The target is a thioredoxin-dependent peroxiredoxin from Gammaproteobacteria, a member of an enzyme family that reduces peroxides. Its site is made mostly of loops, together with a short stretch of helix.

Target sequence: MKKILYLTIMFLSFNVLASSNQWEGVPLAEFELLDQNGETRTSEEFKGSWLVLYFYPKDKTPGCTVEAQNFTEDFAKYQALNANIVGVSYDNVDSHKAFADEYDMPFTLLADTEAKLSKAMKVDRILPFPHSSRQTFLVNPEGVIVHHFEKVSVHEHSADLLALLKEKQAAKKM

Starting design, a 66-residue minibinder: SIQAVIEIIDEDLEKEDPRLSQDELDLMDILVFKLKEAKANGGKLSPEVKFGLPIFAQIYYNYLNS

Structure prediction before any mutation:
């Protein structure tokens, strides 16, 4: 009986503490950060639209490049669904500008150089290289998180997000 | 060689092996970028890469023995 009770308590505690849905229903952390053009961007300005807020480790790495290219290829599909795409890493404005220009990215990259947003979203990492973990948050037009991708397959992520976005929009019957 | 390490990491990143955590994949992604950068600049490793290589080697050792 003690082993069954212990396993039941562990299961309940794990689901509360480690659930991938711990973010669902949470308001997105407020932010005010520079984009790749040196323009101030805010969490508030994205309300009224859906928001794909994706964190990535570093500009121009192979995985970050594939992820950004796939979002770029699908950008018109996100626009058709009233969704903005915003990428976040520790890289500075100039690095983001070079990265965005190289791949003709039509969406926003935020320079989280002090890791403020990454820490608020619990995706900050320190060793051996300070970076943002590759995780994505889907945010509704009210600024509320409705899904969290704790692990990302860079090859499939944009397609998976589009499918999820359509599902979430259909569920709202809008 | 630096090139041999790059090729190993690139192959494992492409596979996205489910035994690797997101954190491990992220570190591999950063490391391979830094190694390619070092190779393009005469093969000199930055202090941060030299610090990170033993940590990365431990990750790979654990992965290969899992």
């Amino acid at each position: 009986m003690k082993k069954i009770l212990y396993l039941t308590i562990m299961f309940l505690s794990f689901n509360v503490l480690a659930s991938s849905n711990q973010w669902e229903g949470v308001p997105l952390a407020e932010f005010e950060l520079l984009d790749q053009n040196g323009e101030t961007r805010t969490s508030e300005e994205f309300k009224g639209s859906w928001l794909v807020l994706y964190f990535y480790p570093k500009d121009k790495t192979p995985g970050c490049t594939v992820e950004a290219q796939n979002f770029t290829e699908d950008f018109a599909k996100y626009q058709a669904l009233n969704a903005n795409i915003v990428g976040v890493s520790y890289d500075n404005v100039d690095s983001h500008k070079a990265f965005a220009d190289e791949y003709d990215m039509p969406f926003t990259l935020l320079a989280d150089t002090e890791a403020k947003l990454s820490k608020a979203m619990k995706v900050d990492r320190i060793l051996p290289f300070p970076h943002s973990s590759r995780q994505t948050f889907l945010v509704n037009p009210e600024g509320v998180i409705v899904h969290h991708f704790e692990k990302v397959s860079v090859h499939e992520h944009s397609a998976d997000l589009l499918a999820l976005l359509k599902e979430k929009q259909a569920a709202k019957k809008m | 060689s630096i090139q041999a390490v790059i090729e190993i990491i690139d192959e494992d990143l492409e596979k996205e092996d489910p035994r690797l955590s997101q954190d491990e994949l992220d570190l591999m992604d950063i490391l391979v970028f830094k190694l390619k950068e070092a190779k393009a600049n005469g093969g000199k490793l930055s202090p941060e890469v030299k610090f990170g290589l033993p940590i990365f080697a431990q990750i790979y050792y654990n992965y290969l023995n899992s």

The site spanned the target's Pro57 to Cys64, Arg125 to Arg134 and Glu150 to His155. The binder faced it mainly with its second helix and the preceding loop, and all mutations below were in the binder. Every structure and every effect on binding was computed, and none was measured.

The first candidate combined I30F and F33H in the second helix. Ile30 had rested against the target's Pro57, Lys58, Phe129 and His131, and Phe33 against Lys58, Lys60 and Thr61. The pair was predicted to diminish binding sharply. No reliable pose emerged, perhaps because a ring crowded the space at 30 or because histidine offered less nonpolar surface at 33.

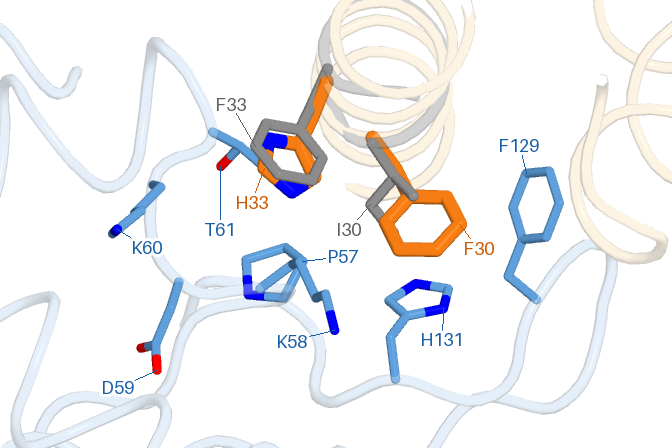
I30F and F33H near the target's Pro57 to Thr61, Phe129 and His131, with old side chains gray, new ones orange and target residues blue. These views use one predicted model apiece and draw its polar contacts as dashes; the description keeps to bonds found in a majority of the models.

L20N and D23T came next. Leu20, in the loop, had hydrogen-bonded through its backbone to the target's Lys151, while Asp23 formed a salt bridge with Arg125. The modelled interaction got weaker. Asn20 kept the backbone bond, but Thr23, short and uncharged, found no lasting partner, making the lost salt bridge the likelier cause.

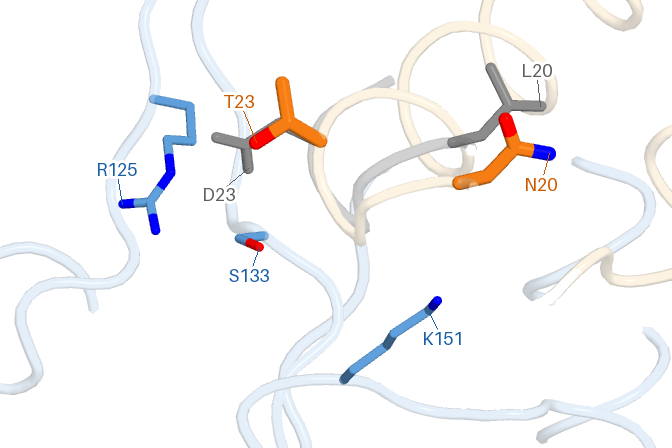
L20N and D23T with the target's Arg125, Ser133 and Lys151.

P18E and L20F both altered the loop, where Pro18 had only grazed the target's Lys151 and Leu20 held it through the backbone. This candidate was expected to enhance affinity greatly, and it became the parent sequence. The contacts stayed essentially the same and did not explain the gain. The loop may have settled more comfortably, but neither mutation could be credited alone.

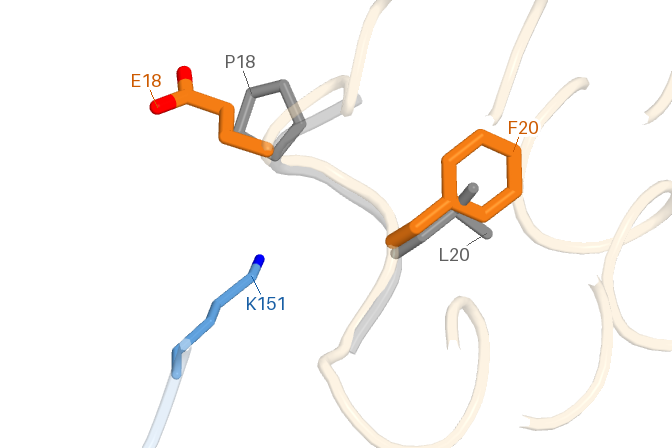
P18E and L20F beside the target's Lys151.

V32R and F33Y replaced Val32, which lay against the target's Pro62, and Phe33, which covered Lys58, Lys60 and Thr61. Predicted binding fell steeply, and the complex could not be modelled with confidence. Arginine brought positive charge toward a lysine-bearing loop and tyrosine added a hydroxyl to a packed ring, so either could have been responsible.

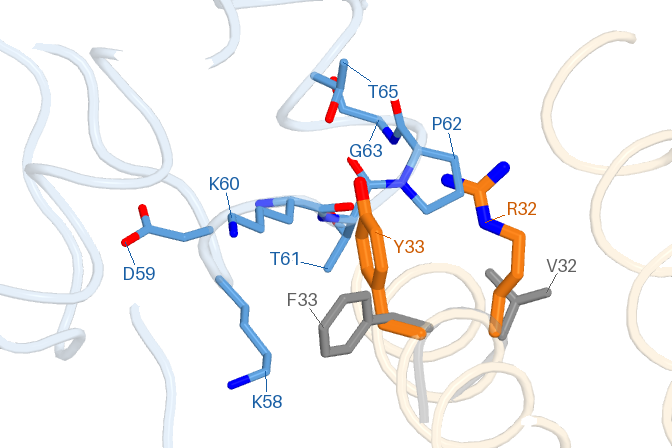
V32R and F33Y overlaid on the parent's pose, near the target's Lys58 to Gly63 and Thr65.

Another candidate paired E18M with L31Q. Glu18 had been at the margin of the target's Lys151, and Leu31 had leaned on Phe129. Together they were expected to reduce affinity. Met18 remained marginal, while Gln31 nearly lost touch with Phe129, suggesting that a polar amide was a poorer partner than leucine for that ring.

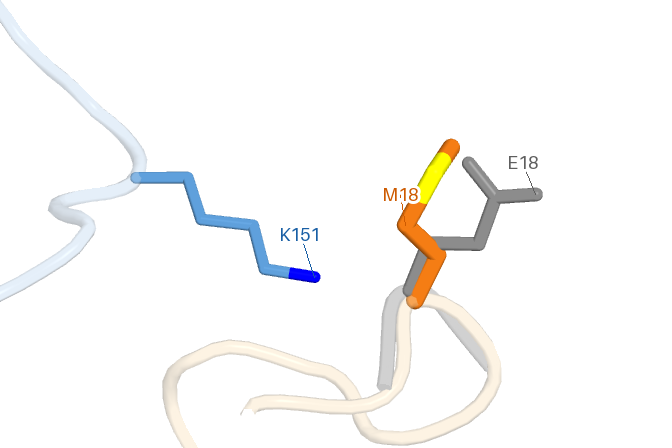
E18M beside the target's Lys151.

E18V and F33A changed the same lightly engaged loop residue and the ring lying over the target's Lys58, Lys60 and Thr61. The modelled interaction became much weaker, with no dependable pose. Alanine could not span the surface that phenylalanine had covered, which seemed the likelier explanation, although valine might also have strained the loop.

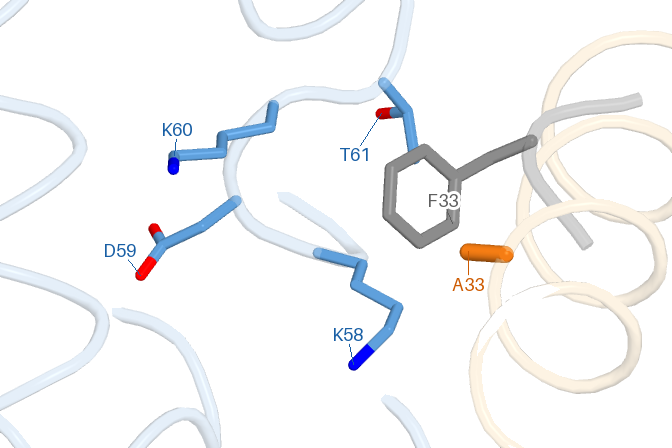
F33A with the target's Lys58, Asp59, Lys60 and Thr61.

D12L and L25F involved Asp12, a first-helix residue with no persistent target contact, and Leu25, which just reached the target's Lys151. They were predicted to boost binding and were carried forward. Leu12 stayed clear of the target, but Phe25 now packed against Lys151, whose long hydrocarbon stem can support a ring. That plausibly helped, even as the binder's Asp29, Ile30 and Leu31 gave up some packing.

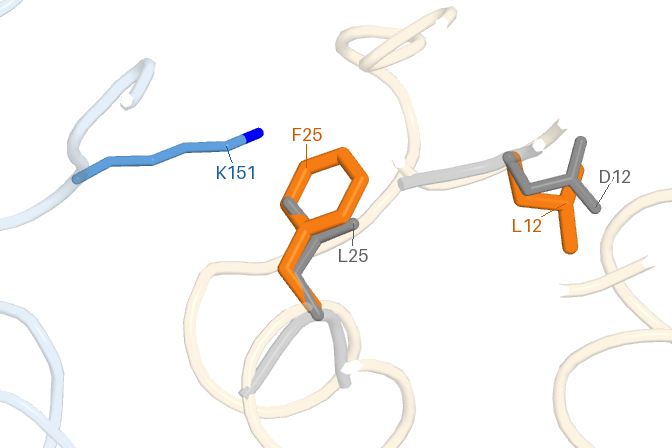
D12L and L25F with the target's Lys151.

In the candidate with D23E and L27Q, the residues replaced were Asp23, paired with the target's Arg125, and Leu27, set against Pro128. Expected affinity was about the same, so the parent sequence stood. Glu23 preserved the salt bridge, and Gln27 still met Pro128 while hydrogen-bonding to the backbone of Leu127. Each substitute apparently did its predecessor's job.

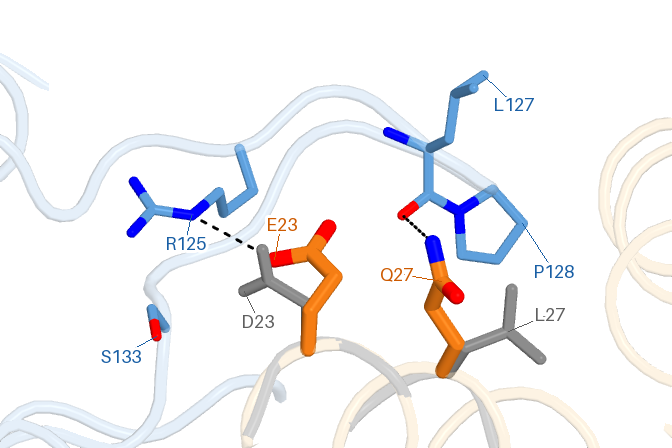
D23E and L27Q with the target's Arg125, Leu127, Pro128 and Ser133.

E14K was tested with Q22Y. Glu14 had brushed the target's His155, whereas Gln22 lay against Arg134 and Lys151 and hydrogen-bonded to the backbone of Val152. The result was a large drop in predicted binding. Lys14 stayed peripheral. Tyr22 packed on Lys151 and Val152 without the hydrogen bond, and the binder's Glu18, Phe20 and Phe25 all lost their hold on Lys151. The bulky ring probably pushed its neighbors away.

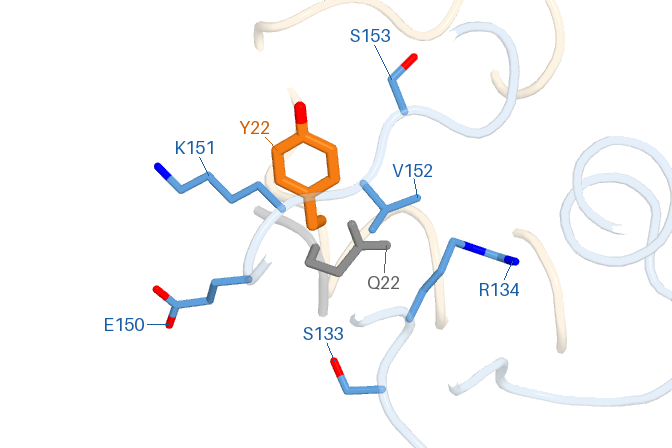
Q22Y among the target's Ser133, Arg134 and Glu150 to Ser153.

L13Q and F25W changed Leu13, which skimmed the target's His155, and Phe25, which rested on Lys151. The modelled interaction held roughly steady, and neither mutation was kept. Gln13 lightly touched Pro62, Gly63 and His155, and Trp25 largely left Lys151. New contacts from the binder's Asp26 and Asp29 may have compensated, or the packing at 25 may have been dispensable.

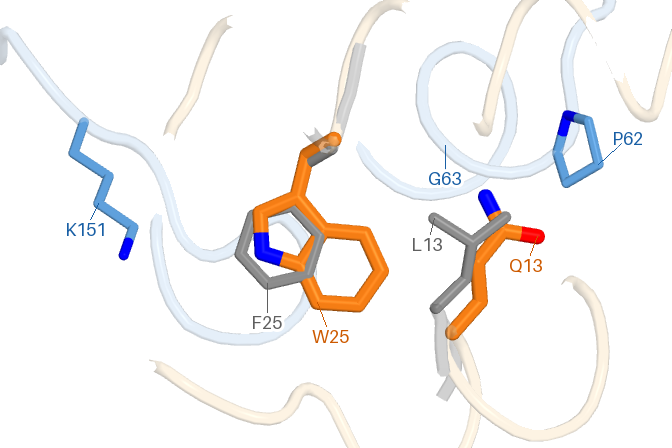
L13Q and F25W with the target's Pro62, Gly63 and Lys151.

R19K accompanied D26S. Arg19 had no regular partner on the target, but Asp26 sat against Pro57 and engaged Arg134 through both a salt bridge and a hydrogen bond to its backbone. This pair was predicted to diminish binding. Lys19 remained unengaged, Ser26 made only glancing contacts, and Phe25 slipped off the target's Lys151. Serine probably lacked the reach and charge to replace aspartate.

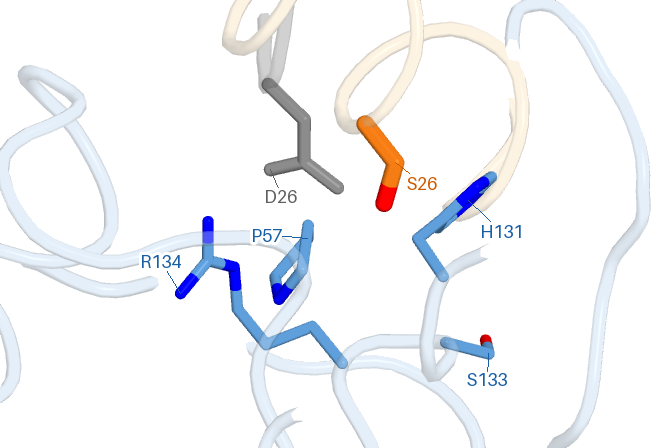
D26S with the target's Pro57, His131, Ser133 and Arg134.

D23E returned, this time with F51K. Asp23 had bridged to the target's Arg125, and Phe51, in the third helix, had no stable contact in this parent sequence. Little change in affinity was expected, and the candidate was set aside. Glu23 again kept the bridge, and Lys51 grazed Leu127 and Pro128. The binder's Asp26 traded its salt bridge with Arg134 for a hydrogen bond to Ser133, evidently a tolerable exchange here.

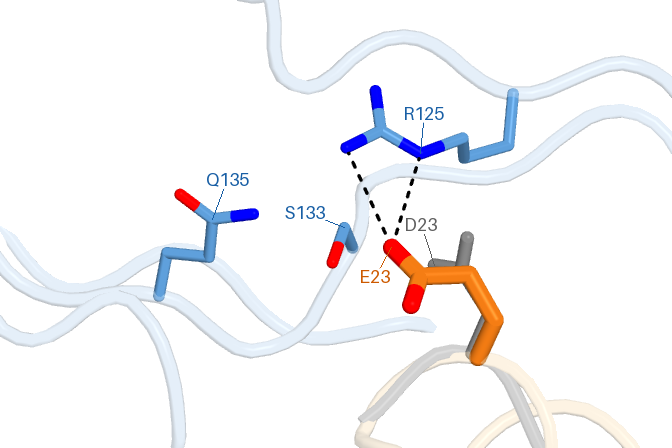
D23E with the target's Arg125, Ser133 and Gln135.

L27V and D29K replaced Leu27, on the target's Pro128, and Asp29, which hydrogen-bonded to Thr61 and the Gly63 backbone and paired with Arg134. Modelled binding was far weaker, and no trustworthy pose was found. Reversing the charge beside Arg134 was the obvious suspect, though valine, shorter and less suited to a helix, may have contributed.

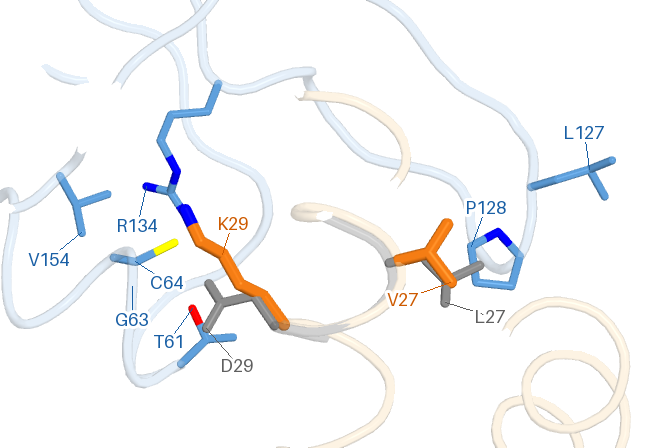
L27V and D29K overlaid on the parent's pose, near the target's Thr61, Gly63, Cys64, Pro128 and Arg134.

E16G and D29E addressed two acidic residues. From the loop, Glu16 had hydrogen-bonded to the target's Ser153 and the Val154 backbone and packed on Ser153 and His155, while Asp29 linked Thr61, Gly63 and Arg134. The combination was expected to reduce affinity greatly. Gly16 lost its grip on the target. Glu29 still bound Arg134 and the backbone of Gly63 and Cys64, but lacked the hydrogen bond to Thr61, and Asp26 lost its salt bridge. The missing side chain at 16 probably mattered, though the longer acid at 29 could have shared the blame.

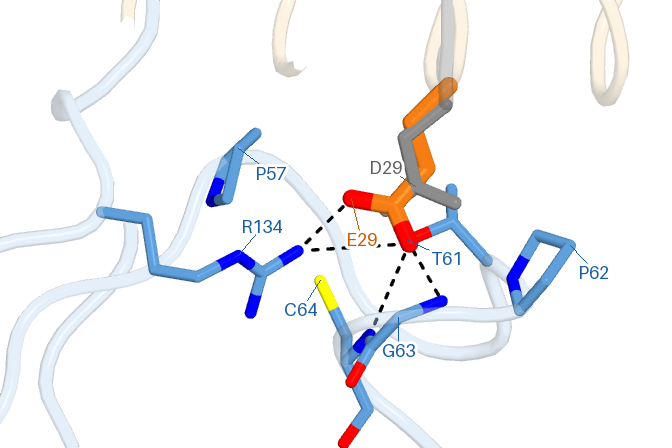
D29E with the target's Pro57, Thr61 to Cys64 and Arg134.

E16M and I30N exchanged Glu16, bonded to the target's Ser153 and Val154, and Ile30, nestled among Pro57, Phe129 and His131. The predicted interaction weakened severely. Met16 merely packed on Ser153, Asn30 retained only Phe129, and the binder's Phe33 came away from Lys58. Each position had likely received unsuitable chemistry, a nonpolar group where hydrogen bonds had been and a polar one in a largely hydrophobic hollow.

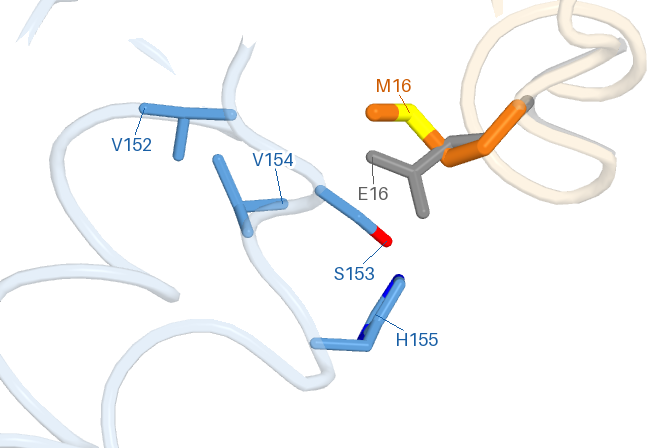
E16M with the target's Val152 to His155.

E14P and Q22N altered Glu14, at the edge of the target's His155, and Gln22, which touched Arg134, Lys151 and the Val152 backbone. Predicted binding was essentially unchanged, and the parent sequence was retained. Pro14 stayed at the edge. Asn22 kept packing on Lys151 and hydrogen-bonded to Ser133 and the backbones of Arg134 and Glu150, so a shorter amide seemed able to find equivalent partners.

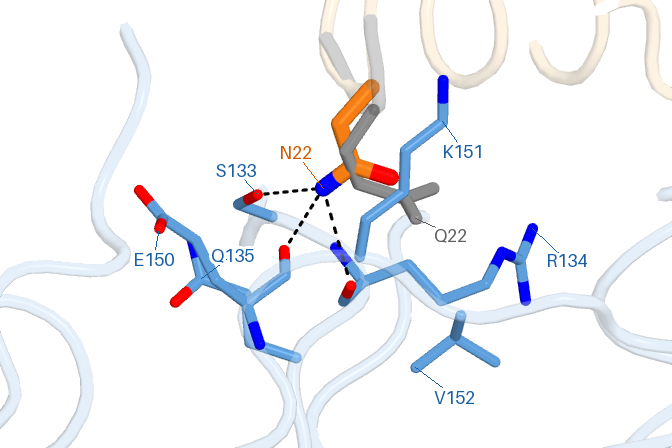
Q22N with the target's Ser133 to Gln135 and Glu150 to Val152.

E18A was combined with E48S. In this parent sequence, Glu18 held the target's Lys151 by a backbone hydrogen bond and a salt bridge, and Glu48, in the third helix, lay against Phe129. The modelled interaction got stronger, and both mutations were adopted. Ala18 kept the backbone bond without the bridge, Ser48 still met Phe129, and the binder's Leu13, Asp29 and Ile30 gained packing on Pro62, Thr61 and Lys58, respectively. Removing a charge beside the aromatic ring may have helped the binder seat more closely.

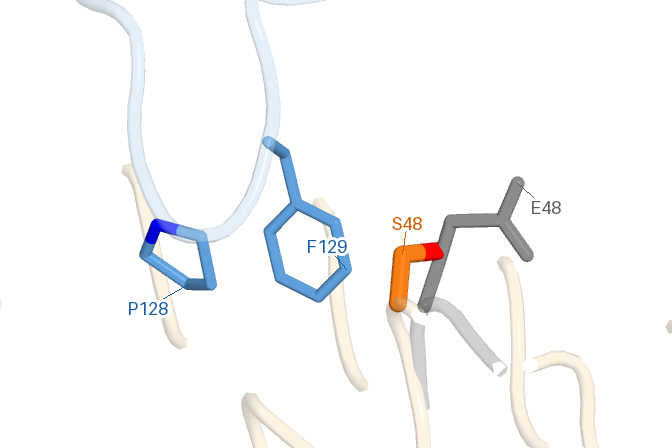
E48S with the target's Pro128 and Phe129.

E16H and Q22D replaced Glu16, the partner of the target's Ser153, Val154 and His155, and Gln22, hydrogen-bonded to the Val152 backbone. They were predicted to diminish binding drastically, leaving no credible pose. Histidine probably could not reproduce the bonds made by glutamate, and aspartate, unlike glutamine or asparagine, cannot donate a side-chain hydrogen bond to a backbone carbonyl. The two effects could not be separated.

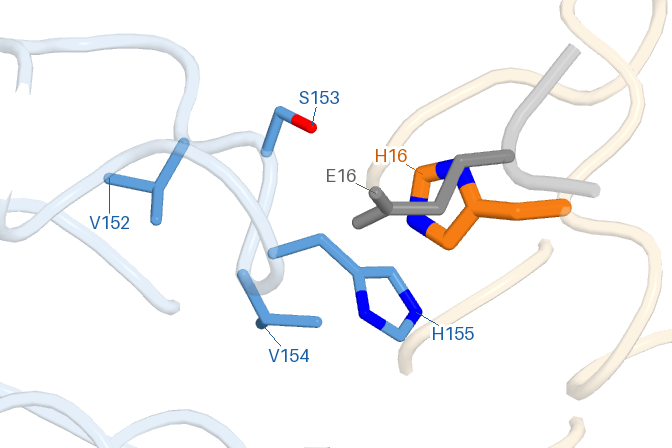
E16H with the target's Val152 to His155.

The best design overall was the E18A and E48S candidate, which also carried D12L, L20F and L25F. It had a confidently modelled interface and was predicted to bind far better than the starting design.

Final sequence: SIQAVIEIIDELLEKEDARFSQDEFDLMDILVFKLKEAKANGGKLSPSVKFGLPIFAQIYYNYLNS

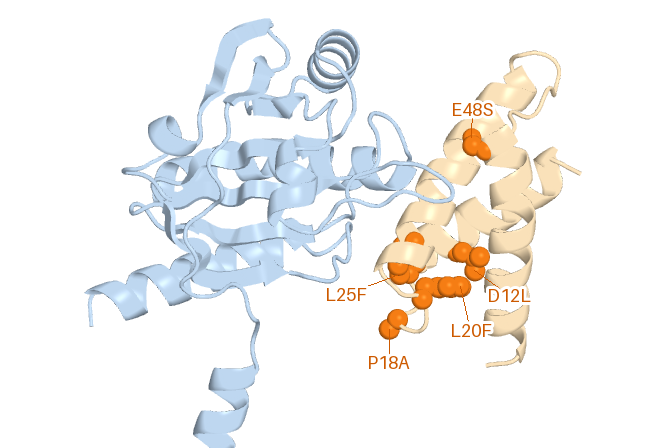
The whole final complex, with the target pale blue, the binder pale orange and side chains that differ from the start as orange spheres.

The predictions favored a binder that met the target's arginines with acids: Asp26 and Asp29 at Arg134, and aspartate or glutamate at 23 for Arg125. They also favored Glu16 against the target's Ser153 to His155, and a neutral amide, glutamine or asparagine, at 22. The nonpolar part of the interface was best served by Ile30 among the target's Pro57, Phe129 and His131, Phe33 over Lys58, Lys60 and Thr61, Leu31 on Phe129 and Val32 on Pro62. Around the target's Lys151, the preferred design used backbone hydrogen bonds from Ala18 and Phe20 and packing from Phe25, and it placed a small, uncharged Ser48 beside Phe129. The predicted gains all came from the rim of the interface, and binder positions 13, 14, 25, 27 and 51 each tolerated a substitution.

The predictions argued against replacing the binder's Glu16, Asp29, Ile30 or Phe33, since every candidate that did so lost much of its expected affinity. They also disfavored a bulky ring or an acid at 22, and short neutral side chains at 23 or 26. Because mutations were always tested in pairs, these preferences remained inferences, firmest at 16 and 33, where several different substitutions pointed the same way.